# Substitutions in a nanobody designed against an HxlR-family regulator

A phenylalanine in a loop, just beside an arginine, was the most distinctive residue of the site studied on this bacterial DNA-binding transcriptional regulator of the HxlR family. The binder was a nanobody, numbered here sequentially along its chain. All structures and outcomes came from a predictive model and may differ from real binding.

Target: MRHNEGEVDRPLPGRPVRGSDSGRPMMAALDLFGRRWALRIVWELRFGKSRFSDLRNEIEGISSSTLSQRLSELSAAHIVAQTSDGAYRLSYQGKALLIALGPLELWAKAWAKAVRDGAPEDPADRA

Starting nanobody: EVQLVESGGGLVQAGESLRLSCAASGSISSDDILGWYRQPPGKQREGVAAIFLGDFTSYAESVKGRFAISKANAKNTVYLQMNSLRPEDTAVYYCKVSESDNAYWGQGTQVTVSS

Structure prediction before any mutation:
Amino acid sequence: MRHNEGEVDRPLPGRPVRGSDSGRPMMAALDLFGRRWALRIVWELRFGKSRFSDLRNEIEGISSSTLSQRLSELSAAHIVAQTSDGAYRLSYQGKALLIALGPLELWAKAWAKAVRDGAPEDPADRA
Amino acid sequence: EVQLVESGGGLVQAGESLRLSCAASGSISSDDILGWYRQPPGKQREGVAAIFLGDFTSYAESVKGRFAISKANAKNTVYLQMNSLRPEDTAVYYCKVSESDNAYWGQGTQVTVSS
């Protein structure tokens, strides 16, 4: 029952999701974003609509079945929409999500540099 | 329906700047994605810059820090300021407006950067 995921268990605000019984919006977002490639697909649509094949070519290592499943999940969450000619685009909420991710991108670059260069020792750990 | 006309292309030396303009024939909604694409010689068209939801901007990594997209709603015009140009920026540059169901393209303007 619970493993019939494509048709019954979609992460929507106000519904139970992985990691939350209360249906809190942030927990729904974290569940959706924790799915492999989910945010990468949103990123790849930042310049406008893209066909399935273009997305697959841009996202190295994604299979067609995974891309199809992620697009279905993002569409059900109203982040992505399909155009009448079969391409995919960001909805209004998808564009807003992309904007909300800007500070995270800045943090991630600084974090990667710190990891590469060796993070400073935490003074509290010396005691 | 939107018609787009690009201008401002030309031949420049590496390190110089150009400003591209894109005049639109219809209203540009704040919900639209306004952008610039380019097609280098012998390559596929690639995204360069986009502006949407007011003034949020996004760029291809290869141009980040050198190019700036902007819009002038009163003039119904989208601009691409291109600084520190490199020979690899040589391409036909296209303006694009992406609505919910439709995308409109300009005719393209050639930018050639000589070493």
């Amino acid at each position: 029952m619970r493993h019939n995921e494509g048709e019954v268990d979609r992460p929507l605000p106000g519904r139970p999701v992985r990691g939350s019984d209360s249906g809190r919006p942030m927990m729904a977002a974290l569940d959706l974003f924790g799915r492999r490639w989910a945010l990468r697909i949103v990123w790849e649509l930042r310049f406008g609509k893209s066909r399935f094949s273009d997305l697959r070519n841009e996202i190295e290592g994604i299979s067609s079945s995974t891309l199809s499943q992620r697009l279905s999940e993002l569409s059900a969450a109203h982040i992505v929409a399909q155009t009448s000619d079969g391409a995919y685009r960001l909805s209004y909420q998808g564009k807003a999500l992309l904007i909300a991710l800007g500070p995270l991108e800045l943090w991630a670059k600084a974090w990667a540099k710190a990891v590469r260069d060796g993070a400073p020792e935490d003074p509290a750990d010396r005691a | 329906e939107v018609q787009l006309v690009e201008s401002g292309g030309g031949l420049v030396q590496a390190g110089e700047s150009l400003r591209l303009s894109c005049a639109a024939s219809g209203s540009i909604s704040s919900d639209d994605i306004l952008g610039w694409y380019r097609q280098p010689p012998g390559k596929q068209r690639e995204g360069v810059a986009a502006i949407f939801l007011g003034d949020f901007t996004s760029y291809a990594e290869s141009v980040k820090g050198r190019f700036a997209i902007s819009k002038a709603n009163a003039k119904n015009t989208v601009y691409l300021q291109m600084n520190s140009l490199r020979p690899e920026d040589t391409a036909v540059y296209y303006c694009k407006v992406s609505e919910s169901d439709n995308a409109y393209w300009g005719q393209g303007t050639q930018v050639t950067v000589s070493s």

That phenylalanine, F47, lay against the nanobody's Y37 and A50. The binder's CDR2 loop covered target helix residues Y92, K95, L98 and I99, while CDR3 reached the target's S84 and R89.

## S58A

The binder's S58, in CDR2, lay against the target's R46 and hydrogen-bonded to it. Alanine left predicted binding essentially unchanged and was not kept. It retained the packing without the hydrogen bond, suggesting that this bond contributed little.

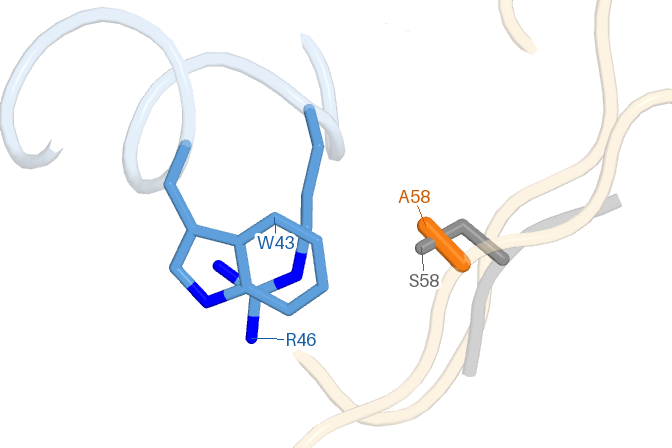
S58A near target W43 and R46, with the old side chain in gray, the new one in orange and target residues in blue. Throughout, dashed lines are the polar contacts of just the one model drawn; the text follows the consensus of the predictions, so the two can differ.

## Y59I

Y59, also in CDR2, only grazed the target's R46 and F47. Its replacement with isoleucine was predicted to impair binding. The mutant could not be placed reliably on the target, which such faint contacts did not explain. The tyrosine may have supported the nanobody's own structure.

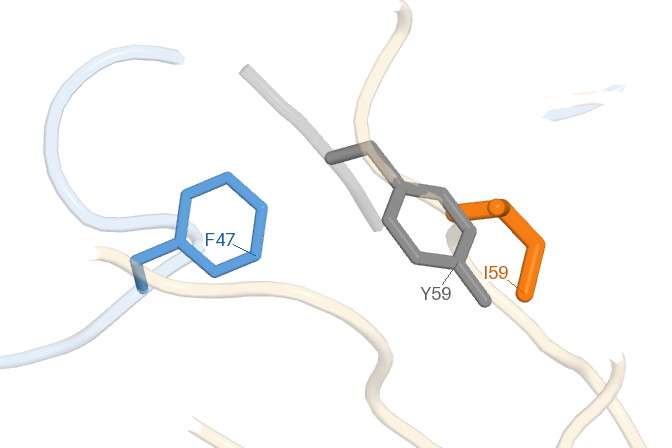
Y59I beside target F47.

## D31S and F52Y

In CDR1, the backbone of D31 hydrogen-bonded to the target's K95, while F52 in CDR2 rested on K95, L98 and I99. The double mutant was a poorer predicted binder, with no dependable binding geometry. An added hydroxyl might have suited the nonpolar patch badly, but either substitution could have been responsible.

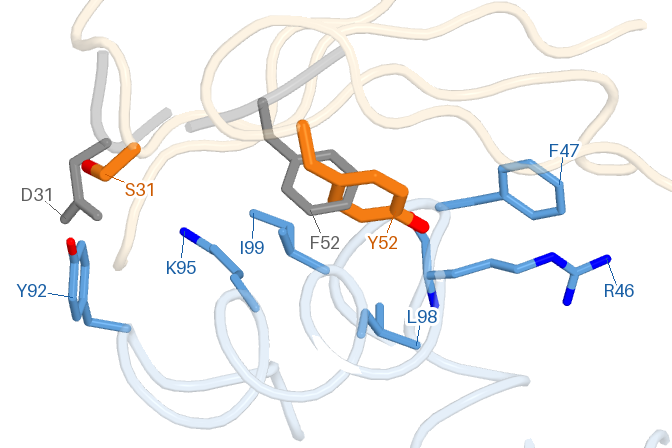
F52Y and D31S with target R46, F47, Y92, K95, L98 and I99.

## A50Y and Y59I

The binder's small A50 sat against the target's F47, and its enlargement to tyrosine was paired with isoleucine at the lightly contacting Y59. The modelled interaction got weaker, and the docking became uncertain. Tyrosine may have crowded F47, although Y59I had been unfavorable by itself.

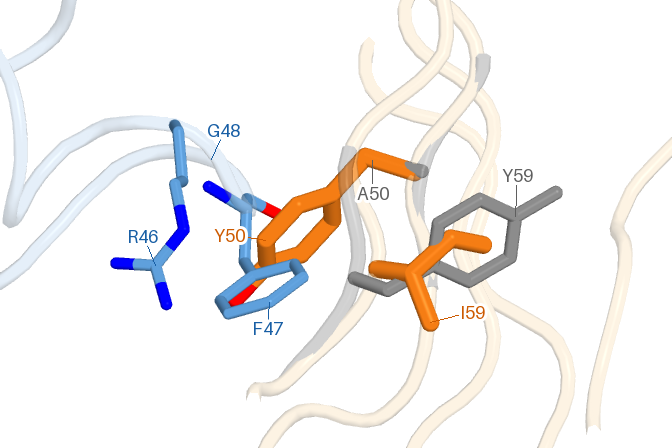
A50Y and Y59I, laid onto the earlier design's pose, with target R46, F47 and G48.

## D31G

This mutant removed the side chain of the binder's D31, whose backbone bonded to the target's K95. The substitution was predicted to destabilize the complex, and no convincing arrangement emerged. Glycine can still make backbone bonds, so the cause may have been a looser CDR1 or the loss of negative charge near the lysine.

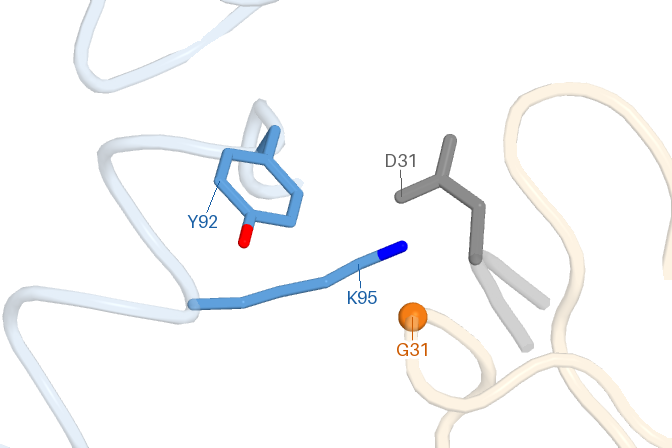
D31G near target Y92 and K95.

## F56Y and S58T

In CDR2, F56 leaned on the target's I99, and S58 bonded to and packed against R46. Together, these conservative substitutions were predicted to improve binding, and the mutant became the best design so far. Y56 and T58 kept the same partners, so the contacts offered no clear explanation. Threonine's extra methyl group may have fitted R46 more snugly, but neither substitution was tested alone.

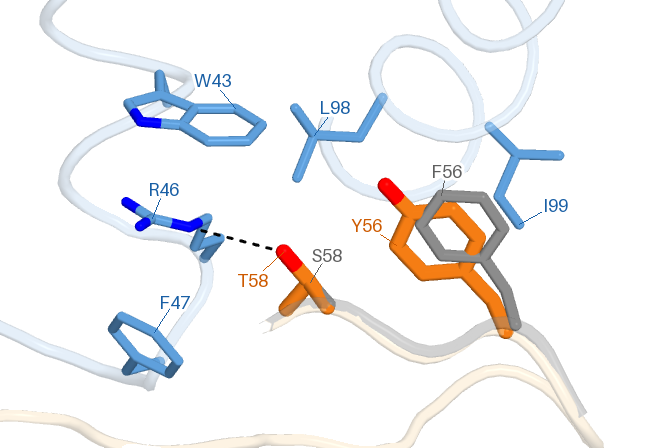
S58T and F56Y with target W43, R46, F47, L98 and I99.

## S100G

S100 in CDR3 made a backbone hydrogen bond to the target's R89. With glycine there, the modelled interaction got stronger, and the substitution was carried forward. G100 itself scarcely reached R89, but the neighboring D101 now formed a salt bridge with that arginine and packed against the target's T83. Glycine's backbone freedom probably let the loop present the aspartate more favorably.

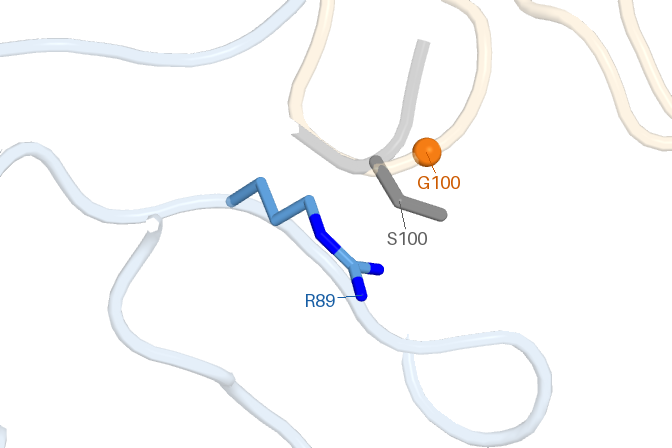
S100G beside target R89.

## Y56T, T58N and D101N

By now the binder's Y56 covered the target's L98 and I99, and T58 engaged R46. D101 contacted T83, paired with R89 and hydrogen-bonded to K49 and S84. Replacing all three gave a much poorer predicted binder that could not be positioned with confidence. Losing an aromatic ring and a charge together plausibly undermined separate parts of the interface, though the individual costs were unresolved.

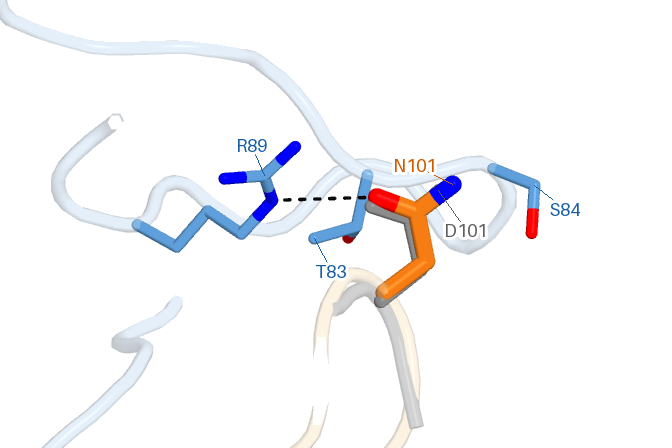
D101N with target T83, S84 and R89.

## F52M, G54R and A103E

In CDR2, F52 packed against the target's K95, L98 and I99, while G54 had no consistent partner. A103 in CDR3 just brushed the target's K49. The combination was predicted to stabilize the complex and became the best design so far.

M52 retained K95 and L98, and R54 lightly touched the target's A96 and I99. E103 lay against K49 and hydrogen-bonded to its backbone. The binder's K96 also gained a bond to the backbone of F47, while its I33 lost contact with that residue. Fuller engagement of this target loop may have outweighed the lost packing, although no single substitution could be credited.

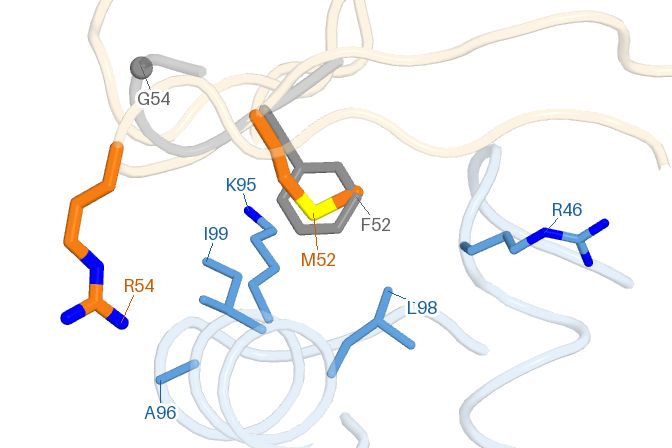
F52M and G54R with target R46, K95, A96, L98 and I99.

## M52F and E103A

This mutant restored the original residues at binder M52, which lay on the target's K95 and L98, and E103, which bonded to K49. It was a poorer predicted binder than the best design so far. F52 packed only on K95, A103 hardly met K49, and the binder's K96 lost its bond to F47 as I33 regained contact. Since R54 remained, the arginine alone apparently did not account for the preceding gain.

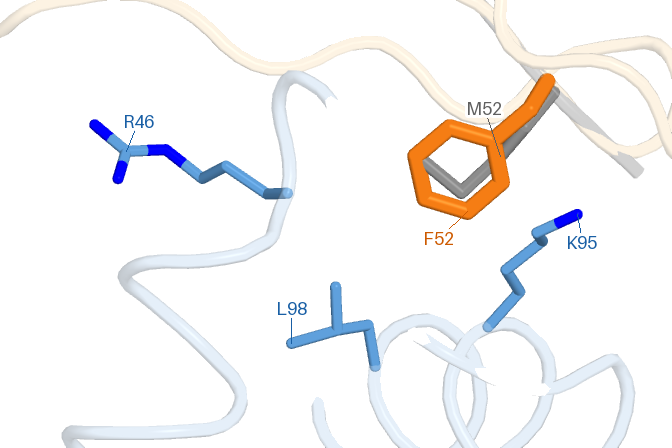
M52F with target R46, K95 and L98.

## M52F, S98D and E103A

The same reversions, at M52 on the target helix and E103 on K49, were joined by aspartate at the binder's S98, which skimmed the target's F47 and G48. The set was predicted to impair binding. D98 packed on G48 and bonded to the K49 backbone, but A103 made no lasting contact, and F52 packed only on K95. The binder again exchanged K96's bond to F47 for packing by I33. The aspartate's new contacts apparently could not make up for the losses.

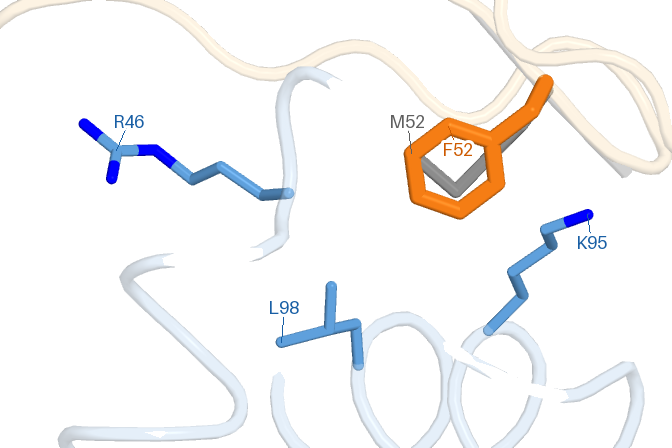
M52F, from the triple mutant, with target R46, K95 and L98.

## L53A, G100R and D101T

L53 in CDR2 nestled among the target's Y92, K95 and I99. In CDR3, G100 lay at the fringe of R89, and D101 engaged K49, T83, S84 and R89. The modelled interaction got far weaker with these substitutions.

A53 only grazed I99, R100 only grazed K95, and T101 had no stable partner. The binder's D31 and M52 both lost K95, although Y56 gained the target's G102. Shrinking the leucine while making CDR3 more positive, opposite a basic surface, probably disturbed both regions.

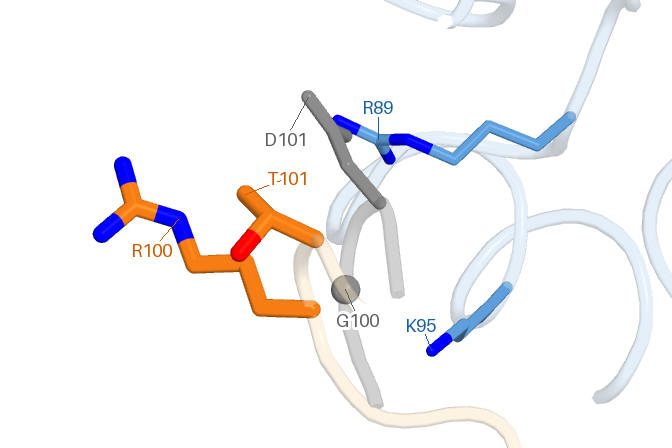
D101T and G100R with target R89 and K95, showing the old binder laid onto the new pose.

## N102D

N102 in CDR3 had no persistent contact with the target. Aspartate made no appreciable difference to predicted binding and was not adopted. It found no partner either, suggesting that negative charge was useful only when suitably placed.

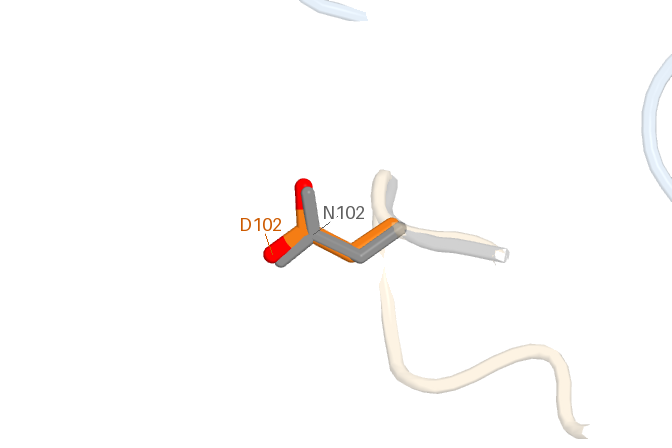
N102D, with no target residue close enough to be drawn.

## M52F and S98D

The binder's M52 rested on the target's K95 and L98, and S98 lightly touched F47 and G48. Substituting both, with E103 left in place, was predicted to destabilize the complex severely. F52 kept both helix contacts, but D98 bonded to the K49 backbone and E103 lost its own bond there. The two acidic residues may have competed and repelled each other, which would fit the smaller penalty when E103A was also present.

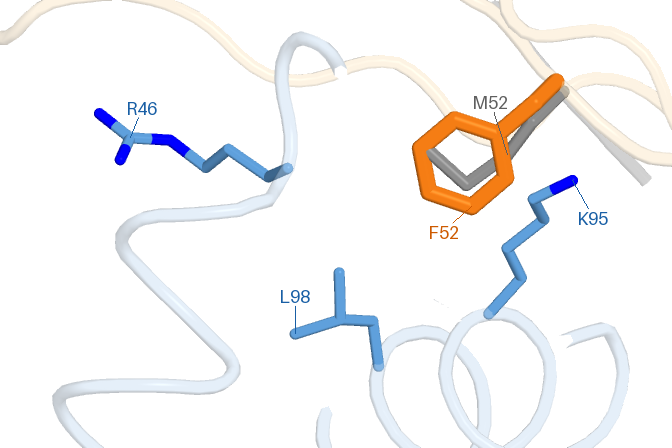
M52F, from the mutant also carrying S98D, with target R46, K95 and L98.

## D101Q

The binder's D101 touched the target's T83, hydrogen-bonded to K49 and S84, and formed a salt bridge with R89. Glutamine was predicted to impair binding. Q101 still packed on T83 and bonded to S84, but lost R89 and the backbone bond to K49. A longer, neutral side chain seemed unable to replace the aspartate's charge and reach.

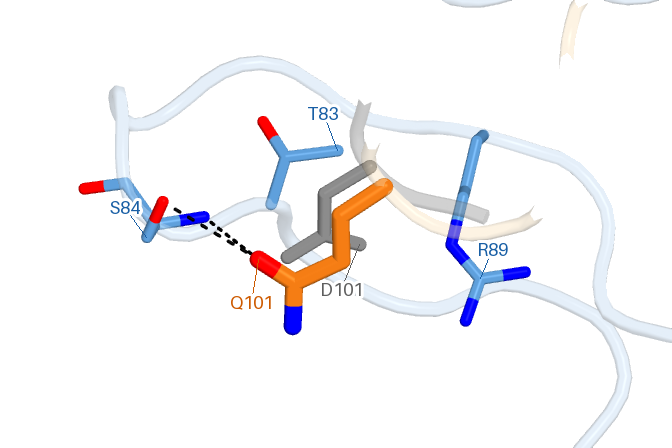
D101Q with target T83, S84 and R89.

## What the predictions favored

The best design overall carried F52M, G54R, F56Y, S58T, S100G and A103E. It was a far better predicted binder than the starting nanobody, although its interface was modelled with only moderate confidence.

Final nanobody: EVQLVESGGGLVQAGESLRLSCAASGSISSDDILGWYRQPPGKQREGVAAIMLRDYTTYAESVKGRFAISKANAKNTVYLQMNSLRPEDTAVYYCKVSEGDNEYWGQGTQVTVSS

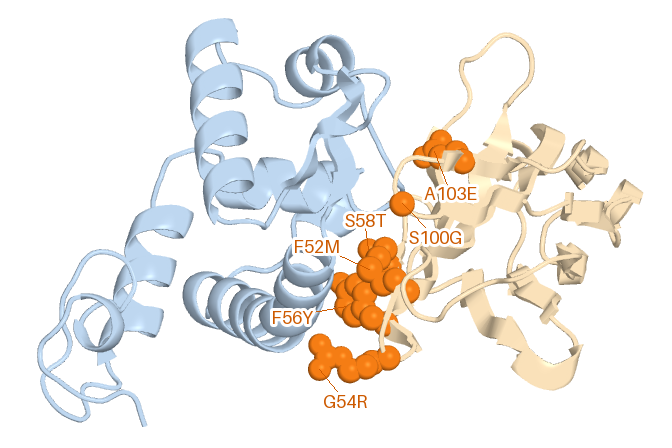
The whole final complex, with the target in pale blue, the binder in pale orange and side chains that differ from the start as orange spheres.

Against the target's Y92, K95, L98 and I99, the predictions favored substantial nonpolar or aromatic side chains, supplied by the binder's M52, L53 and Y56, with D31 retained beside K95. At the target loop from R46 to K49, the favored binder offered packing from A50 and T58, and hydrogen bonds to the target backbone from Y37, Y59, K96 and E103. Its framework K64 paired with the target's E105.

The clearest support from single substitutions was for a flexible glycine at binder position 100 and an aspartate at 101, facing the target's R89. The predictions argued against neutralizing that aspartate, replacing D31 with glycine or replacing Y59 with isoleucine. More tentatively, since these changes came only in combinations, they disfavored enlarging A50, shrinking L53 or Y56, and placing an acid at binder position 98 alongside E103.